# An antibody against RelE3, one side chain at a time

Our target is RelE3, a bacterial toxin. The site we are looking at is mostly helical, with a short stretch of strand and a loop alongside, and it mixes leucines and aromatic rings with glutamines and lysines.

Here is the target: MKVQYRQAFLKDLKQLKSSTSYQRIYEVVFITLEAINTLEEIPNIKAMRGYTSRYRIRIGDYRIGIEVNGDIIEVMRVLHRREFYRYFP

And here is our starting binder, an antibody Fv: VH: EVQLVQSGAEVKKPGSSVKVSCKASGGSIEFDIVSWVRQAPGQGLEWMGAIFVLLDKTNYAQKFQGRVTITADESTSTAYMELSSLRSEDTAVYYCARYNVDTRDGTYWGQGTLVTVSS VL: NFMLTQPHSVSESPGKTVTISCTRSSGSITSGPVQWYQQRPGSAPTTVIYENSKRPSGVPDRFSGSIDSSSNSASLTISGLKTEDEADYYCQSSEGILSPMIFGGGTKLTVL

Here is the predicted structure of the unmutated complex.
Amino acid sequence: MKVQYRQAFLKDLKQLKSSTSYQRIYEVVFITLEAINTLEEIPNIKAMRGYTSRYRIRIGDYRIGIEVNGDIIEVMRVLHRREFYRYFP
Amino acid sequence: EVQLVQSGAEVKKPGSSVKVSCKASGGSIEFDIVSWVRQAPGQGLEWMGAIFVLLDKTNYAQKFQGRVTITADESTSTAYMELSSLRSEDTAVYYCARYNVDTRDGTYWGQGTLVTVSS
Amino acid sequence: NFMLTQPHSVSESPGKTVTISCTRSSGSITSGPVQWYQQRPGSAPTTVIYENSKRPSGVPDRFSGSIDSSSNSASLTISGLKTEDEADYYCQSSEGILSPMIFGGGTKLTVL
Repeated sequence: MKVQYRQAFLKDLKQLKSSTSYQRIYEVVFITLEAINTLEEIPNIKAMRGYTSRYRIRIGDYRIGIEVNGDIIEVMRVLHRREFYRYFP
Repeated sequence: EVQLVQSGAEVKKPGSSVKVSCKASGGSIEFDIVSWVRQAPGQGLEWMGAIFVLLDKTNYAQKFQGRVTITADESTSTAYMELSSLRSEDTAVYYCARYNVDTRDGTYWGQGTLVTVSS
Repeated sequence: NFMLTQPHSVSESPGKTVTISCTRSSGSITSGPVQWYQQRPGSAPTTVIYENSKRPSGVPDRFSGSIDSSSNSASLTISGLKTEDEADYYCQSSEGILSPMIFGGGTKLTVL
């Protein structure tokens, strides 16, 4: 899969550098997502209600919001579960 | 066109260190991966390491681990590569190369910095 | 890590078409995007192809890149060869954005 990163995601990621989940989040978005052929290969992924192309990935207390169009994954946000659903979808 | 301007050529003695700078004109390096690549005379391109500036995260080639340090100063849009314990085989042209993860418009190269290591 | 193998040299006449191959030794050529760099004597490399087939602004459309999964290779094709195309050409790939840039050995293009 081809992966693109929104500025909002990159800024979200910078804010959580001290989190214990940071390394796992980094590995998913910069390594795992590029290596997969289908979304089903991603553990803890679910479609967002009311959206055909938006998903969230759960990593500990964090949620990664993505949009998928063909073979392109756009990584849009990463936020703590307490804040995530206010800003994503 | 994005320009990367590197510091000038240096002549060094074995056992010393060199620090090469790479300044990006016309923009921030916040979203850049800045790689350092060297080319010995008559040879191909050899990756030394890189920094993801936003995250202050580095990765170094095994060959240079312990001798190379890559840093960045976002406020001046400048990346640095320091190579210590220089040997004659470190004589090469040292390039910086940037890839912006936000714009994804390919890799841009600095003009190169000749470092000559001789007794 | 993997290796990228290029022919040592290629030559062709002005106005003709040349193709430079880049074969990956292990893992799939599709596992990471392929870049192509042009280096004229005494000069820094410049990007002529990125992300397999995209051209930076200012690179003529006679430069094209492609991927062939069956031969596990990438190709740079230069049509309408000009004498200024005489240079060394390097392919490059990696397995992630902060992973090592793996370069091919380079190909010397001569335009005769």

I number each chain sequentially and call binder residues heavy or light. Every structure here is computed, and each effect on binding is judged from those models rather than measured. Each design is compared with the best so far, which I call the template.

## The CDR3 loops

We begin with heavy R104T. Predicted outcome: essentially no change in affinity. Heavy Arg104, in CDR-H3, lies against target Gln4 and hydrogen-bonds to it. The much shorter threonine has no lasting contact, and the antibody docks differently, so this comparison involves more than one lost bond. We keep arginine.

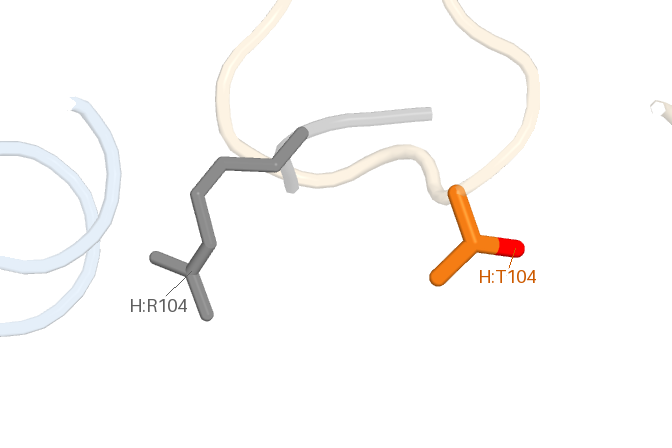
Heavy R104T, with the old binder laid onto the new pose, the old side chain gray and the new one orange; target residues, blue in close-ups, are too distant to appear here. Dashes in these pictures mark polar contacts in a single prediction; the discussion ignores those that don't recur across predictions.

For the heavy R104Q variant, the predicted strength of binding persists. Glutamine gives up arginine's hold on target Gln4 and only grazes target Lys11, again in a different pose. The template stays.

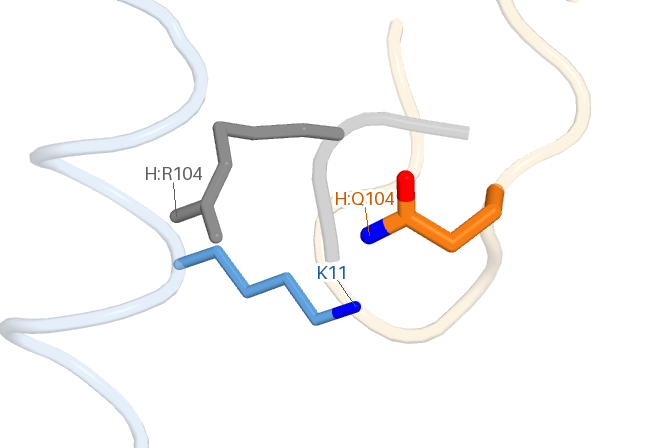
Heavy R104Q near target Lys11, with the old binder superimposed on the new pose.

According to the structural model, light L98M leaves binding about where it was. Light Leu98, in CDR-L3, just brushes target Tyr26, and so does methionine. We have swapped one nonpolar side chain for another at the margin, and we keep leucine.

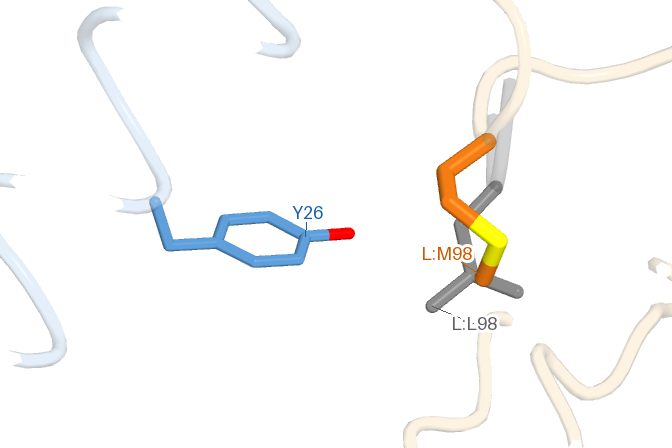
Light L98M beside target Tyr26.

## CDR-H2 and the target's aromatic residues

Now take heavy K57R. Predicted outcome: a gain of affinity. Heavy Lys57 rests against target Tyr26. Arginine preserves that contact and adds a hydrogen bond to target Gln23. Its longer reach and flat, hydrogen-donating guanidinium group plausibly let it serve both neighbours at once. This design becomes the template.

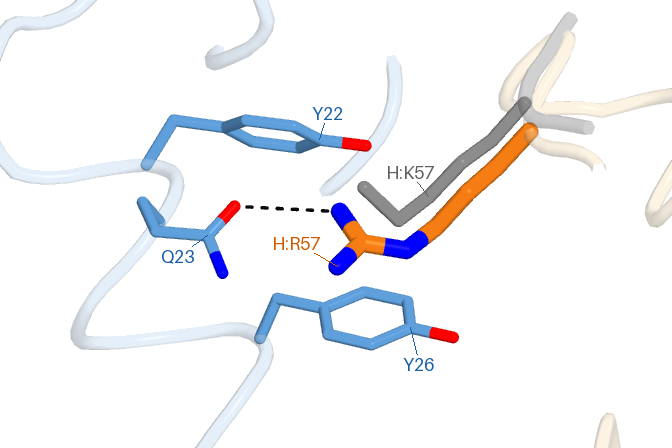
Heavy K57R with target Tyr22, Gln23 and Tyr26.

With heavy R57F, the computed strength of binding shrinks. Phenylalanine cannot replace the hydrogen bond to target Gln23, and it does not settle against Tyr26 either. The pose shifts, bringing heavy Glu30 against target Lys14, and both heavy Leu55 and light Leu98 against target Phe30. These contacts apparently fail to compensate, so arginine stays.

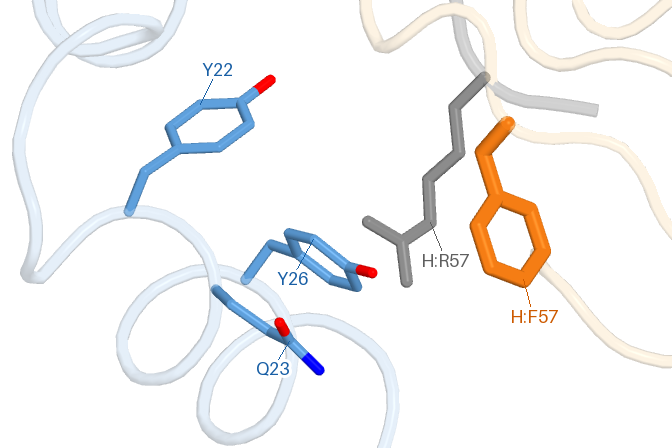
Heavy R57F with target Tyr22, Gln23 and Tyr26.

In the model, heavy F52L sharply decreases binding. Heavy Phe52 sits against target Phe30, while leucine finds no stable partner. Heavy Leu55 gains a backbone hydrogen bond to target Lys17, but I infer that the reach and broad face of the ring matter more. We keep phenylalanine.

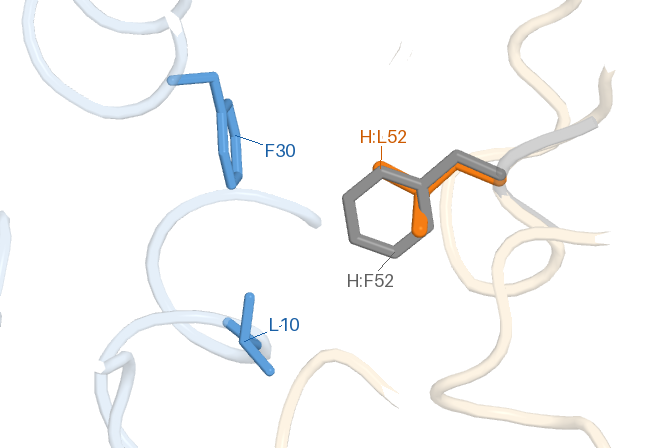
Heavy F52L with target Leu10 and Phe30.

## Across the site, from target Gln4 to Tyr26

Back in CDR-H3, we have heavy R104S. Predicted outcome: no real change in affinity. In this template, heavy Arg104 leans on target Gln4. Little serine makes no consistent contact, and the antibody takes a different pose. The contacts do not explain why the outcome is so similar, and the template stands.

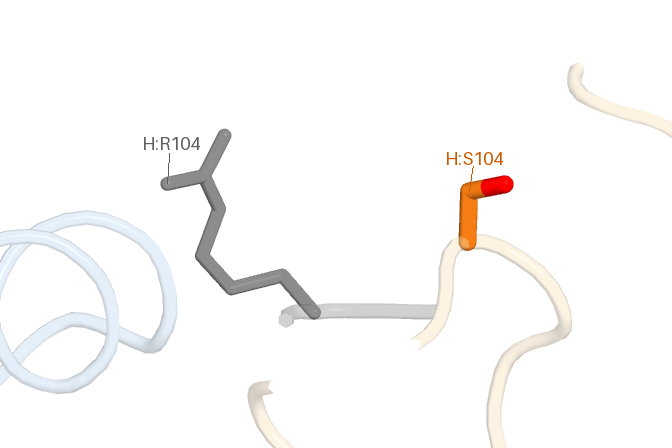
Heavy R104S, with the old binder laid onto the new pose and no target residue near enough to draw.

For the heavy F31H variant, predicted binding weakens greatly. Heavy Phe31, in CDR-H1, spreads across target Gln7, Leu10 and Lys11, whereas histidine retains only Leu10. A smaller, more polar ring is probably a poor cover for that leucine and the hydrocarbon stems of its neighbours. Phenylalanine remains.

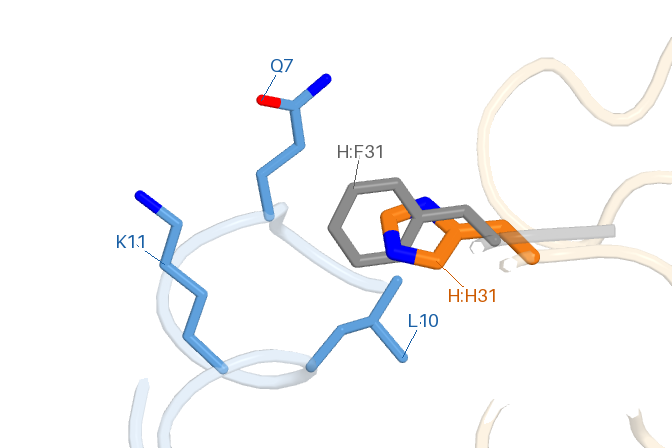
Heavy F31H with target Gln7, Leu10 and Lys11.

According to the model, light L98F strongly decreases binding. Yet leucine and phenylalanine both merely skim target Tyr26, and heavy Arg104 even gains a hydrogen bond to the backbone of target Val3. The contacts do not account for this loss. We stay with leucine.

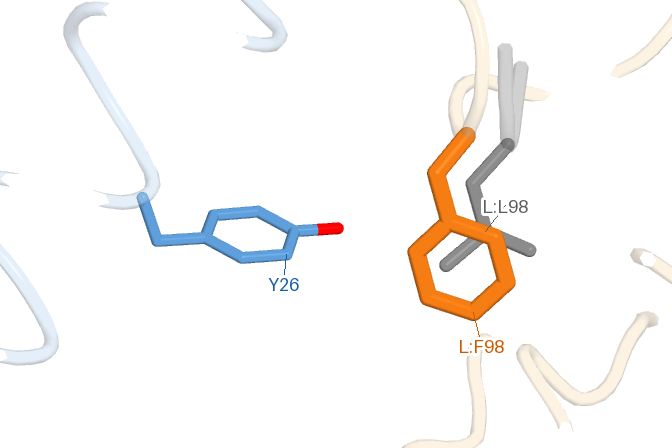
Light L98F beside target Tyr26.

Consider heavy L54N. Predicted outcome: a large loss of affinity. Heavy Leu54, in CDR-H2, nestles against target Leu10 and Lys14, and asparagine hardly reaches either. The backbone hydrogen bond between heavy Leu55 and target Lys17 appears here too. A short polar amide likely cannot replace leucine's nonpolar surface, and the mutation is dropped.

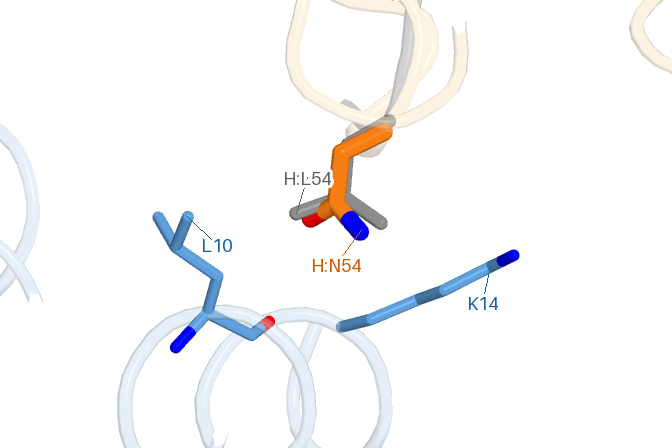
Heavy L54N with target Leu10 and Lys14.

For the heavy D102V variant, the modelled strength of binding grows. Heavy Asp102, in CDR-H3, hydrogen-bonds to target Gln7; valine rests against that glutamine instead. Elsewhere, heavy Leu55 gains its backbone hydrogen bond to target Lys17, while heavy Glu30 loses a salt bridge with target Lys14 and heavy Val101 leaves target Leu10.

Why might that trade pay? Taking water away from a carboxylate is costly, and valine may fill the space without that cost, although several contacts move and the cause is uncertain. The template now carries heavy K57R/D102V.

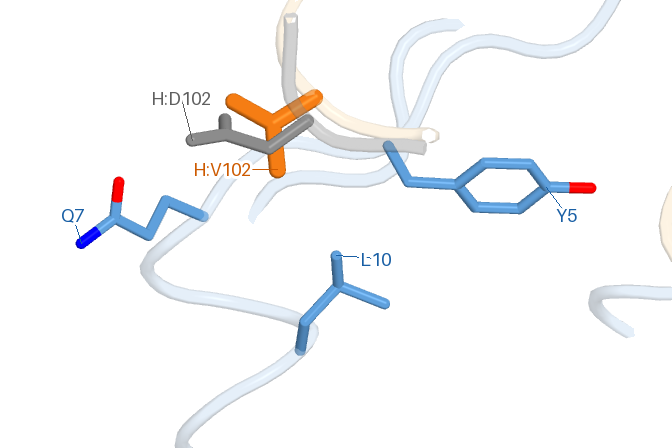
Heavy D102V with target Tyr5, Gln7 and Leu10.

## The light-chain edge

On this template, the model has light L98F leaving binding essentially unaffected. Both side chains again make only glancing contact with target Tyr26. Notice that the same mutation carries a large predicted penalty without heavy D102V, a difference the local contacts do not explain. Leucine stays.

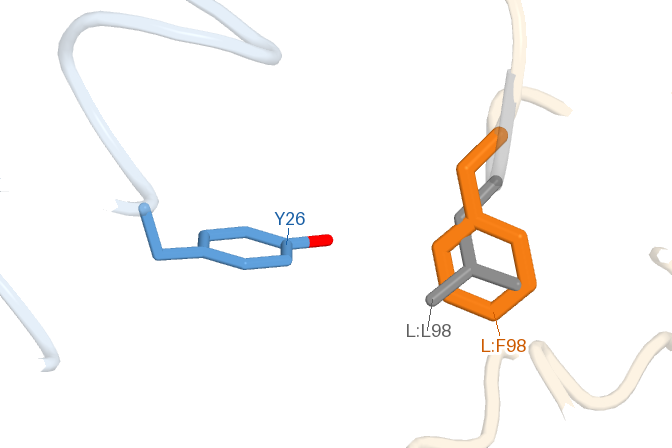
Light L98F and target Tyr26.

Next door is light I97V. Predicted outcome: no appreciable change in affinity. Light Ile97 lies against target Tyr5 and Phe30, and valine, one carbon smaller, still reaches both. That carbon seems dispensable, but removing it brings no clear benefit, so we retain isoleucine.

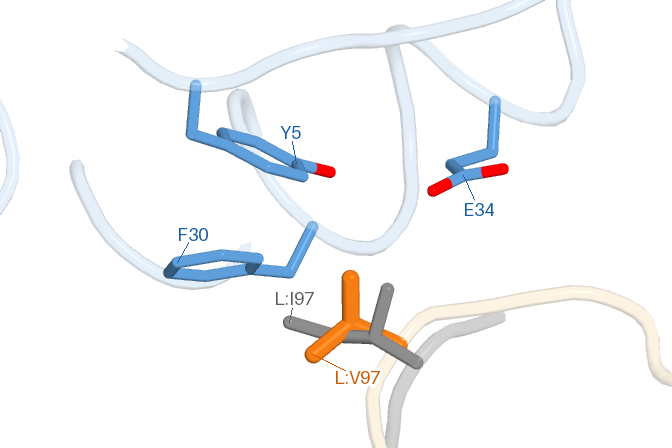
Light I97V with target Tyr5, Phe30 and Glu34.

## The heavy chain along the target's N-terminal stretch

With heavy L54W, the predicted strength of binding shrinks. Tryptophan keeps leucine's contacts with target Leu10 and Lys14, adds Lys11, and hydrogen-bonds to the backbone of Leu10. Those contacts alone do not explain a loss; perhaps the bulky, rigid ring is awkward to accommodate against the helix. The template is unchanged.

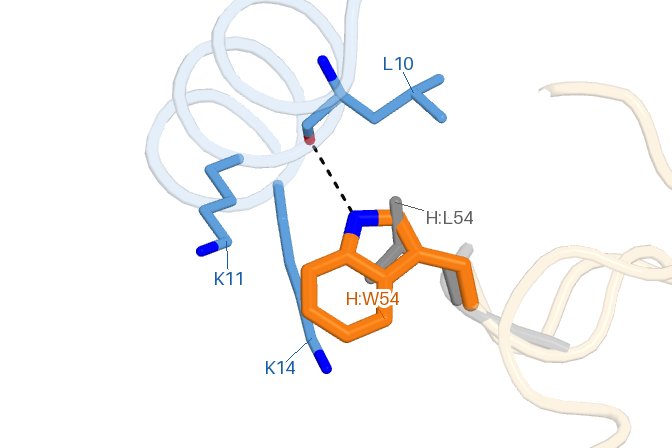
Heavy L54W with target Leu10, Lys11 and Lys14.

According to the structural model, heavy L54I increases binding. Isoleucine also holds target Leu10 and Lys14 and adds Lys11, but it is no larger than leucine. Meanwhile, heavy Glu74, in the framework, forms a salt bridge with target Lys14. Taken with asparagine and tryptophan, this suggests a preference for a medium-sized nonpolar side chain, with branching near the backbone fitting especially well. Our template becomes heavy L54I/K57R/D102V.

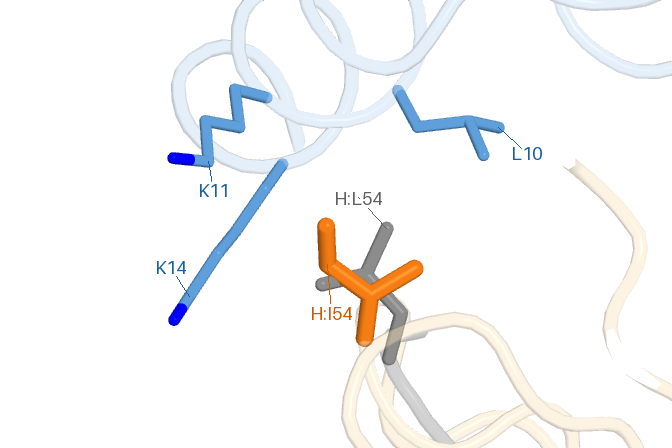
Heavy L54I with target Leu10, Lys11 and Lys14.

We turn to heavy R104N. Predicted outcome: about the same affinity. Arginine's packing and hydrogen bond with target Gln4 dwindle to a faint touch, and the salt bridge from heavy Glu74 to target Lys14 disappears. In exchange, heavy Phe52 meets target Leu10, and light Glu51 forms a salt bridge with target Lys2. These changes may cancel out. We keep arginine.

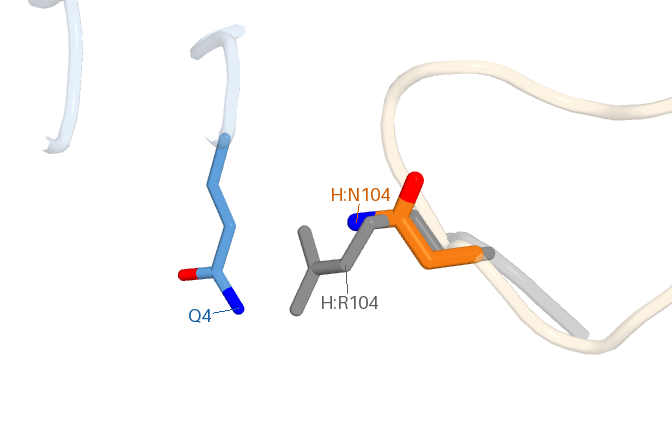
Heavy R104N beside target Gln4.

For the heavy L55W variant, computed binding strength falls steeply. Heavy Leu55, in CDR-H2, sits against target Leu13 and Tyr26. Tryptophan keeps both and extends to target Phe9, Leu10, Lys14 and Phe30. It also hydrogen-bonds to the backbone of target Leu10 and makes a backbone hydrogen bond to target Lys17, while heavy Phe52 gains contact with target Leu10.

Again, the added contacts do not explain the result. One possibility is that so large a ring crowds the space between the helices. We keep leucine.

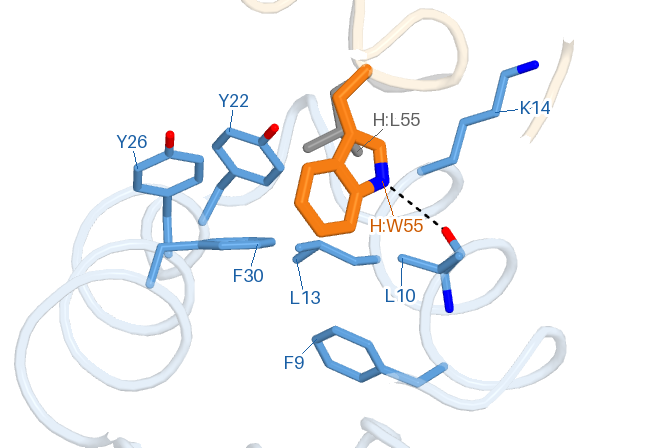
Heavy L55W among target Phe9, Leu10, Leu13, Lys14, Tyr22, Tyr26 and Phe30.

## The interface as a whole

The best design in this series is heavy L54I/K57R/D102V, with the light chain unchanged. It is predicted to bind far better than the start, and its interface is modelled with confidence.

Here is its sequence: VH: EVQLVQSGAEVKKPGSSVKVSCKASGGSIEFDIVSWVRQAPGQGLEWMGAIFVILDRTNYAQKFQGRVTITADESTSTAYMELSSLRSEDTAVYYCARYNVVTRDGTYWGQGTLVTVSS VL: NFMLTQPHSVSESPGKTVTISCTRSSGSITSGPVQWYQQRPGSAPTTVIYENSKRPSGVPDRFSGSIDSSSNSASLTISGLKTEDEADYYCQSSEGILSPMIFGGGTKLTVL

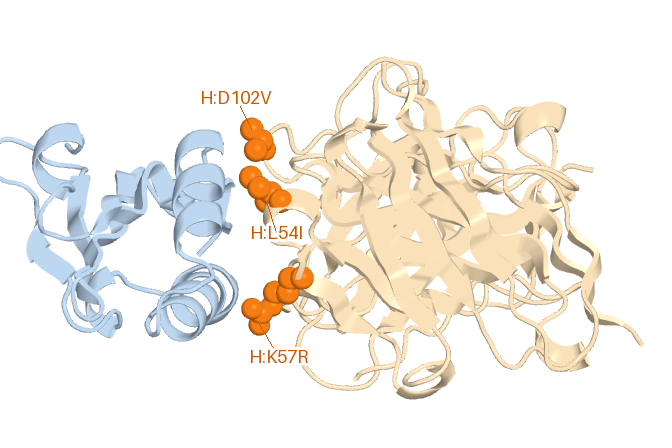
The whole final complex, with the target pale blue, the binder pale orange and the side chains of heavy L54I/K57R/D102V as orange spheres.

So what does RelE3 want from a binder? The predictions favor a largely nonpolar surface, supplied mostly by the heavy chain. They favor phenylalanine at heavy 31, over target Gln7, Leu10 and Lys11, and at heavy 52, against target Phe30. They also favor moderately sized aliphatic side chains: isoleucine at heavy 54 against target Leu10, Lys11 and Lys14, leucine at heavy 55 against target Leu13 and Tyr26, and valine at heavy 102 against target Gln7.

Among the polar contacts, they favor arginine at heavy 57, reaching both target Gln23 and Tyr26. Heavy Glu74 pairs with target Lys14, though no design isolates its contribution. Heavy 104 tolerates every polar replacement tried, often with a different pose, and light 97 accepts isoleucine or valine against target Tyr5 and Phe30.

The predictions argue against leucine at heavy 52, histidine at heavy 31, asparagine at heavy 54 and phenylalanine at heavy 57, while phenylalanine at light 98 is neutral at best. They also argue against tryptophan at heavy 54 or 55, where touching more of the target comes with weaker predicted binding.